The starting design was a 123-residue nanobody (VHH) that sat against a stretch of β-strand on the ATP synthase epsilon chain from Hyphomicrobiales.

Target sequence: MATVPLELVAPERLLFSGDVASVILPSVAGEMQVMPGHAPVIAVLEPGIITIDSGAGSSQRLFVRGGLAEIRPDNISILADYAVPVAELSPEVLDVEITSVETLVASATSDAGRMAASTRLMRLTELRMQVLR

Starting nanobody: QVQLVETGGGLVQAGGSLRLSCAASGSISSIRGMGWFRQAPGKEREFVATILLLSGNTYYADSVKGRFTISRDNGKNMVYLQMHSLKPEDTAIYYCAAGRVVTENFEENVDYWGQGTQVTVSS

All structures and outcomes here were computed, not measured. Residues were numbered sequentially along each chain, without an antibody numbering scheme.

In CDR1, Arg32 formed a salt bridge with target Asp19. In CDR2, Leu52 lay against target Glu7, Leu14 and Ser17, Ser55 hydrogen-bonded to target Glu7, and Tyr59 covered target Glu12 through Leu14. In CDR3, Val102 and Glu104 made backbone-to-backbone hydrogen bonds with target Ser17 and Leu14, respectively, much as paired β-strands do.

Each variant was made from the best nanobody so far, called the reference, and compared with it. Substitutions were carried forward only when the variant ranked higher.

## Variant 1: p.Val102Leu

Binder Val102 rested on target Leu14 and bonded to the backbone of target Ser17. The prediction classed p.Val102Leu as affinity-reducing. Leucine kept the backbone bond but lost the packing on Leu14, which binder Glu104 picked up. Binder Arg32, Tyr59 and Thr103 also lost some packing, suggesting that the shorter, β-branched valine seated the loop better.

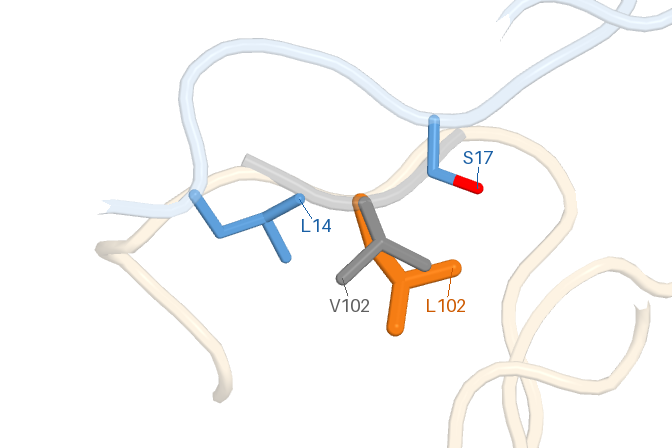
The site of p.Val102Leu, with the old side chain in gray, the new one in orange, and target Leu14 and Ser17 in blue. Here and below, any dashes link polar atoms that lie close in one sampled model; the text follows the consensus of the predictions, so the two can differ.

## Variant 2: p.Leu53His + p.Tyr59Glu

In CDR2, Leu53 only grazed target Glu7, whereas Tyr59 lay across target Glu12, Arg13 and Leu14. Predicted affinity after the two substitutions turned out far lower, and the nanobody could not be placed reliably. Trading an aromatic ring for a negative charge near target Glu12 was a plausible cause, although neither substitution was tested alone.

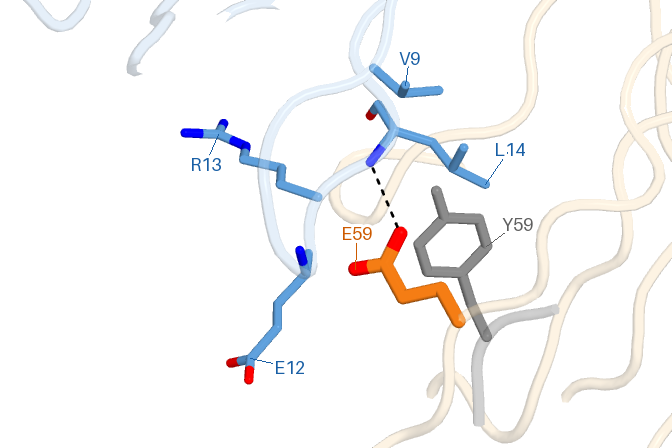
The p.Tyr59Glu substitution beside target Val9, Glu12, Arg13 and Leu14.

## Variant 3: p.Glu104Val

Besides its backbone bond to target Leu14, binder Glu104 formed a salt bridge with target Arg13 and lay near the like charge of target Glu88. Modeling suggested that p.Glu104Val loosened binding greatly. No dependable arrangement of the complex emerged. The salt bridge was probably worth more than any relief from repulsion.

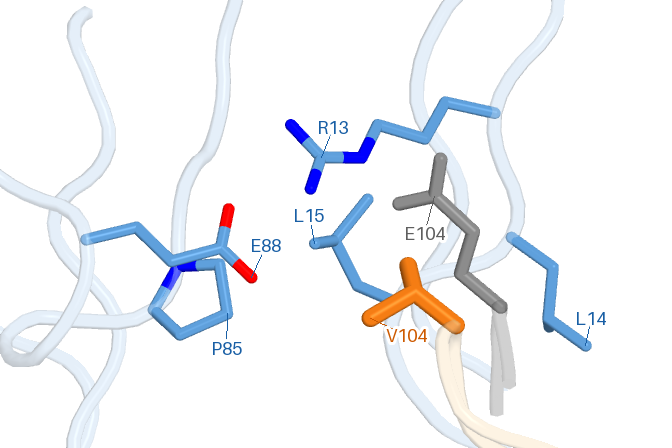
The p.Glu104Val substitution with target Arg13, Leu14, Leu15 and Glu88.

## Variant 4: p.Thr103Ile

Thr103, in CDR3, touched target Leu15 and Phe16. Replacing it with isoleucine left the predicted hold on the target much looser, and the nanobody's position uncertain. A more hydrophobic side chain might have seemed suited to these neighbors, so the contacts did not explain the result.

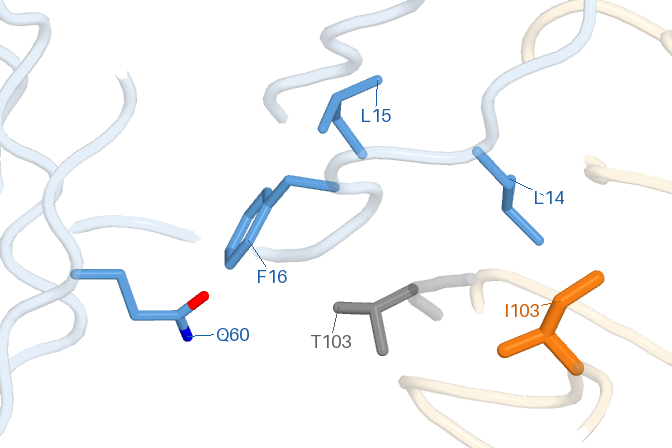
The p.Thr103Ile variant laid onto the reference pose, near target Leu14, Leu15 and Phe16.

## Variant 5: p.Leu54Arg + p.Thr103Ile

Binder Leu54 leaned on target Glu7, and binder Thr103 on target Leu15 and Phe16. With both replaced, the complex was expected to form far less readily, and its geometry was unresolved. Arginine could in principle pair with Glu7, but it did not rescue a design carrying p.Thr103Ile. Its own effect remained unknown.

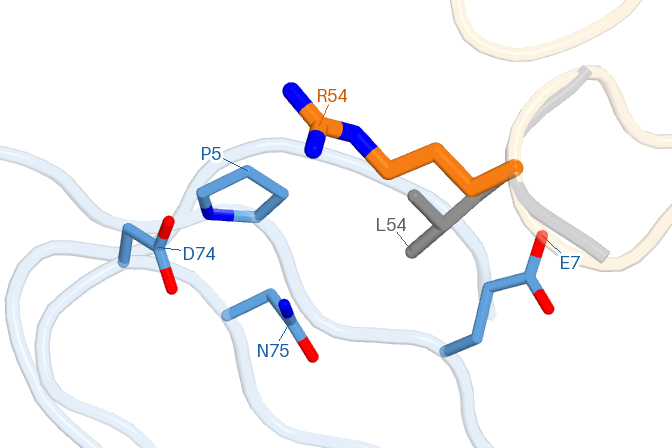
The p.Leu54Arg substitution overlaid on the reference pose, with target Pro5, Glu7, Asp74 and Asn75.

## Variant 6: p.Asn57Arg + p.Val102Leu

Asn57, in CDR2, scarcely reached target Val9, while binder Val102 met target Leu14 and Ser17. The predicted interface was better than that of the reference, so this variant became the new reference and both substitutions were carried forward.

Binder Arg57 now lay against Val9, probably through the aliphatic part of its long side chain. Binder Leu102 again kept the backbone bond while Glu104 took over packing on Leu14, and binder Thr103 lost its contact with target Phe16. Since p.Val102Leu alone had been unfavorable, the gain pointed to p.Asn57Arg, at least in this background.

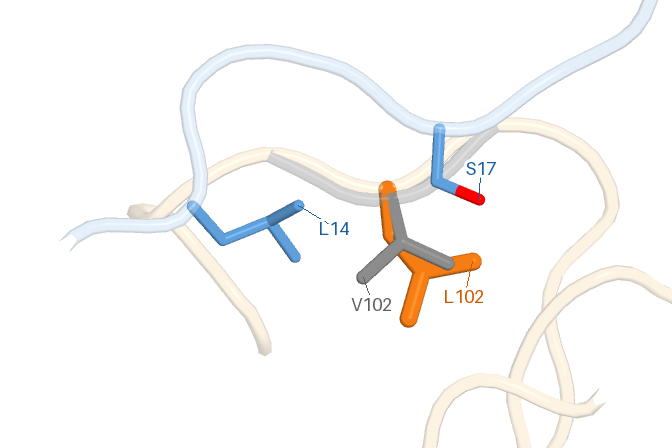
The p.Val102Leu substitution in this pair, with target Leu14 and Ser17.

## Variant 7: p.Leu102Gln

Binder Leu102 held target Ser17 through a backbone hydrogen bond. Computation marked p.Leu102Gln as strongly affinity-reducing and gave no trustworthy pose. Glutamine offers the same backbone groups, so the side chain evidently mattered too, perhaps because a polar amide was poorly suited to the surface near target Leu14.

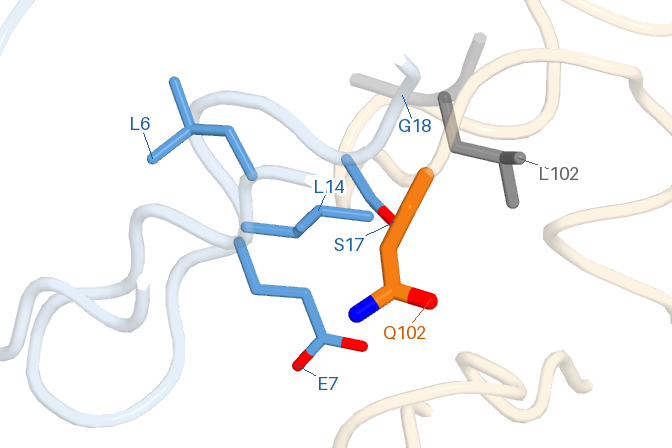
The p.Leu102Gln variant superimposed on the reference pose, near target Glu7, Leu14 and Ser17.

## Variant 8: p.Leu102His

The same binder leucine, bonded to target Ser17, was next exchanged for histidine. Computed affinity came out far lower. Yet histidine kept the backbone bond and touched target Leu14 and Ser17, while target Glu12 gained packing from binder Tyr59 and a salt bridge from binder Lys65. Only the contact of binder Arg32 with target Pro5 disappeared. These changes did not account for the drop, though partly burying a polar ring may have been costly.

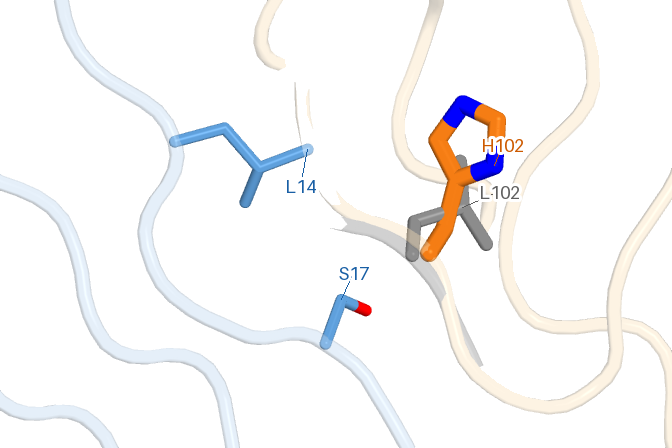
The p.Leu102His substitution beside target Leu14 and Ser17.

## Variant 9: p.Tyr59Ile

In the reference, binder Tyr59 rested on target Arg13 and Leu14. The model indicated that p.Tyr59Ile loosened binding sharply, with no clear docking position. Together with the earlier pair containing p.Tyr59Glu, this suggested that the site favored tyrosine's broad, flat ring and that hydrophobicity alone was insufficient.

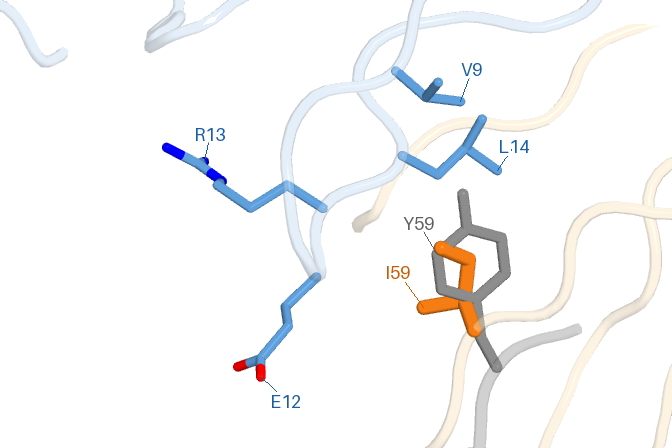
The p.Tyr59Ile substitution with target Val9, Glu12, Arg13 and Leu14.

## Variant 10: p.Leu54Lys + p.Val101Tyr

Binder Leu54 by now sat against target Pro5, and binder Val101 against target Phe16. The two substitutions left the predicted grip much weaker, and no convincing pose was found. Either a charge at one nonpolar contact or extra bulk at the other could have been responsible.

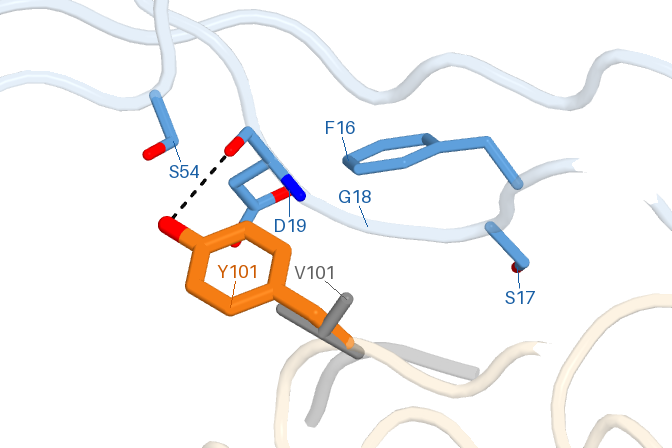
The p.Val101Tyr substitution near target Phe16, Ser17, Gly18 and Asp19.

## Variant 11: p.Arg32Glu + p.Leu102Lys

Binder Arg32 touched target Pro5 and Gly18 and paired with target Asp19, while binder Leu102 bonded to target Ser17. After both substitutions, the complex was predicted to form much less readily.

The nanobody adopted a different pose. Its Glu32 touched target Gln60 and made a salt bridge and a hydrogen bond with target Arg61, while its Lys102 met target Val86, Ala87 and Leu132. Charge reversal opposite Asp19, a charge at binder position 102, or both probably disfavored the original site.

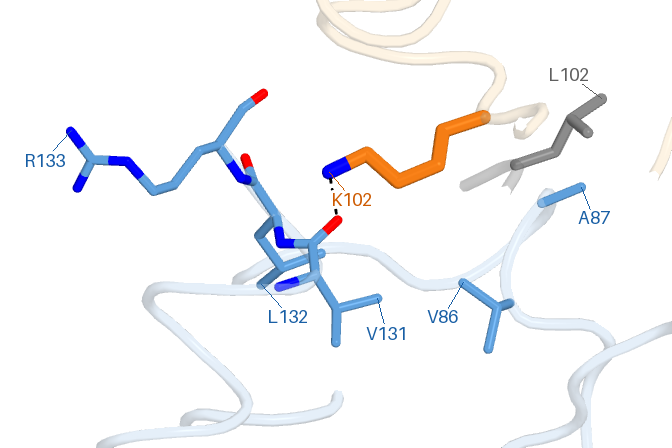
The p.Leu102Lys substitution, with the old binder laid onto the new pose, near target Val86, Ala87 and Leu132.

## Variant 12: p.Arg32Trp + p.Arg57Met

Binder Arg32 supplied the salt bridge to target Asp19, and binder Arg57 the packing on target Val9. The computed interface was far worse than the reference's, and the binding mode could not be established. Tryptophan cannot form that salt bridge, which offered one explanation, but the loss of Arg57 may also have contributed.

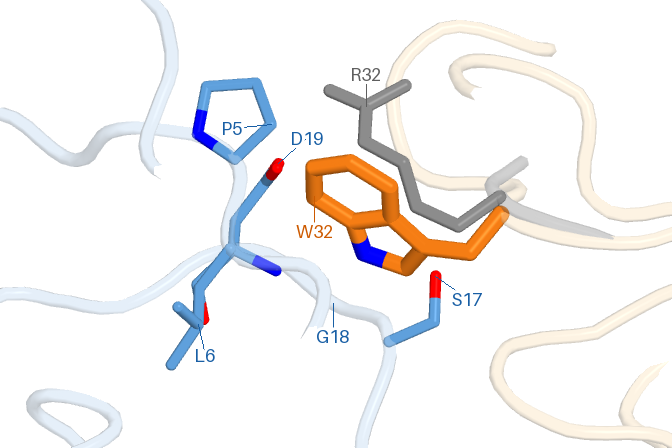
The p.Arg32Trp substitution laid onto the reference pose, with target Pro5, Gly18 and Asp19.

## Variant 13: p.Glu104Asp

Binder Glu104 lay against target Arg13 and Leu14, with a salt bridge to the first and a backbone bond to the second. The prediction labeled p.Glu104Asp affinity-enhancing, and this variant became the reference.

Aspartate preserved those contacts and added a hydrogen bond to the Leu14 backbone. Binder Thr103 gained packing on target Leu15, while binder Arg32 lost it on target Pro5. Being one methylene shorter, aspartate probably held the same charge in a better position against the strand.

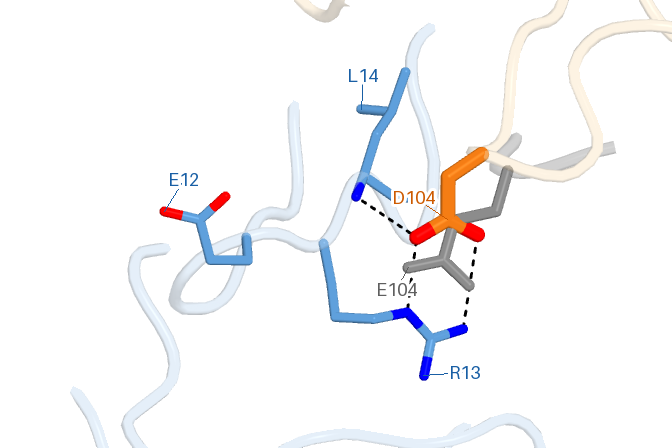
The p.Glu104Asp substitution beside target Glu12, Arg13 and Leu14.

## Variant 14: p.Asp104Gly

Binder Asp104 engaged target Arg13 by charge and target Leu14 by hydrogen bonds. With glycine, predicted affinity proved far lower. The residue merely brushed target Leu14 and Leu15, and even its backbone bond was gone. Binder Thr103 lost its contact with Leu15, and new packing by binder Tyr59 and Leu102 did not compensate. As with valine here, the missing carboxylate was the likely cause, perhaps compounded by glycine's flexibility.

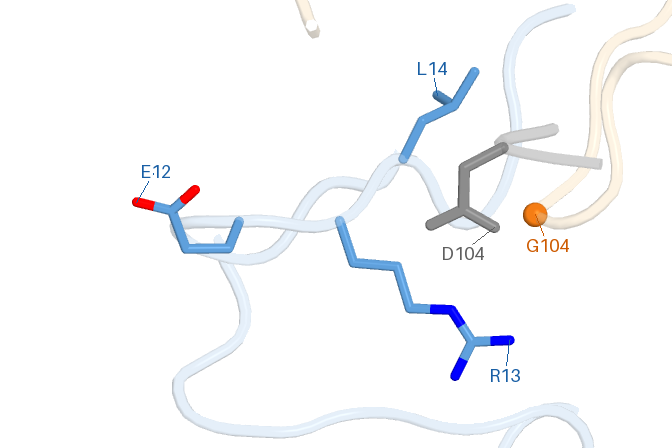
The p.Asp104Gly substitution with target Glu12, Arg13 and Leu14.

## Variant 15: p.Val101Leu + p.Leu102Tyr

In CDR3, Val101 touched target Phe16 and Leu102 bonded to target Ser17. The modeled complex suggested that this pair loosened binding greatly. Both contacts survived, but binder Asp104 lost its additional hydrogen bond to target Leu14. Two larger side chains may have nudged the loop out of its best fit, although their effects could not be separated.

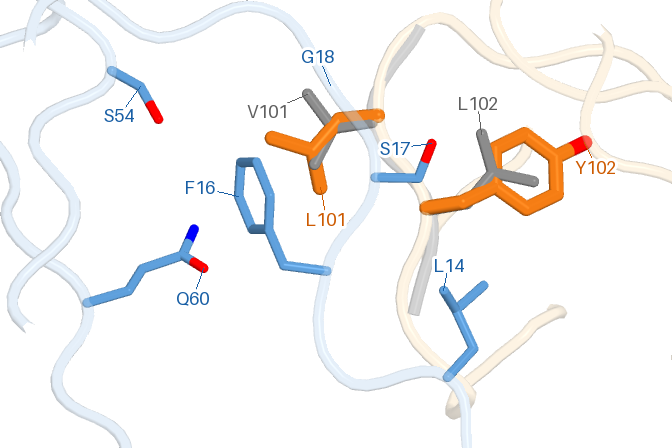
The p.Val101Leu + p.Leu102Tyr pair near target Leu14, Phe16, Ser17 and Gly18.

## Variant 16: p.Ser55Phe + p.Leu102Glu

Binder Ser55 hydrogen-bonded to target Glu7 through both backbone and side chain, and binder Leu102 bonded to target Ser17. The substitutions left the expected hold far looser, with no credible placement of the nanobody. Phenylalanine removed a bonding hydroxyl, and glutamate brought negative charge toward Glu7, so either could have done the damage.

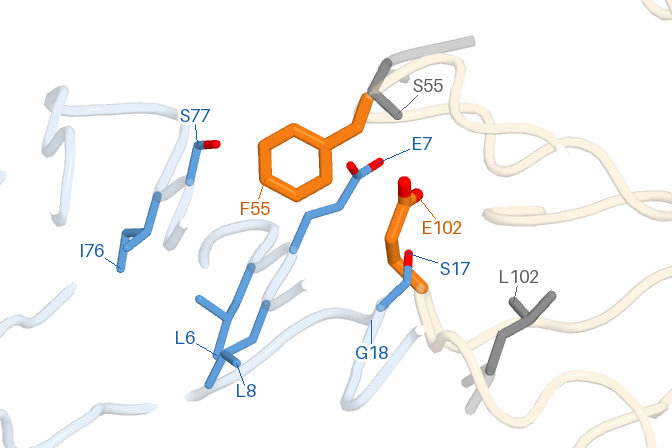
The p.Ser55Phe + p.Leu102Glu variant overlaid on the reference pose, with target Glu7, Leu8, Ser17 and Gly18.

## The final design and the target's preferences

The best design overall was variant 13, carrying p.Asn57Arg + p.Val102Leu + p.Glu104Asp. It ranked far above the starting design, and its interface was predicted with moderate confidence.

Final nanobody: QVQLVETGGGLVQAGGSLRLSCAASGSISSIRGMGWFRQAPGKEREFVATILLLSGRTYYADSVKGRFTISRDNGKNMVYLQMHSLKPEDTAIYYCAAGRVLTDNFEENVDYWGQGTQVTVSS

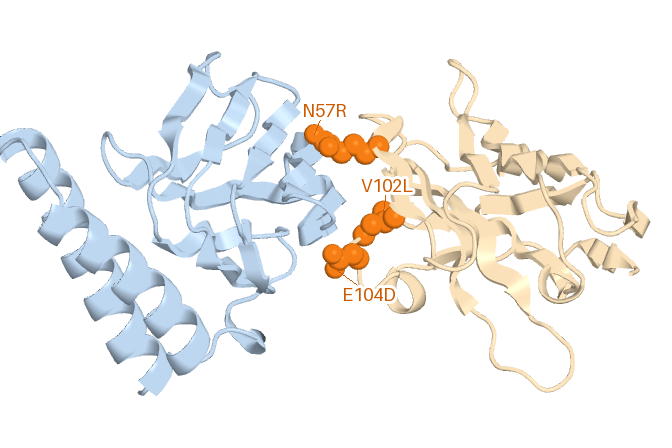
The whole final complex, with the target in pale blue, the binder in pale orange, and the side chains that differed from the start as orange spheres.

The predictions favored a binder whose CDR3 paired with the backbone of target Leu14 and Ser17. Binder position 104 needed an acid facing target Arg13, with aspartate preferred to glutamate. Position 102 suited an aliphatic side chain: leucine was carried forward, but valine had done better in the only direct comparison. Beside it, threonine was preferred to isoleucine at 103, and Val101 stayed against target Phe16.

In CDR2, the predictions favored tyrosine at 59 over target Leu14 and arginine at 57 reaching target Val9. The best design also kept the nonpolar packing of Leu52 and Leu54, the hydrogen bonds from Ser55 to target Glu7, and the salt bridge from Arg32 to target Asp19. Support for these was less direct, because binder position 52 was never varied, and 32, 54, 55 and 101 changed only in pairs.

The changes to avoid in the binder, according to the predictions, were removing the acid at 104, losing the ring at 59, placing isoleucine at 103, and putting polar side chains at 102, probably along with charged or bulky aromatic ones.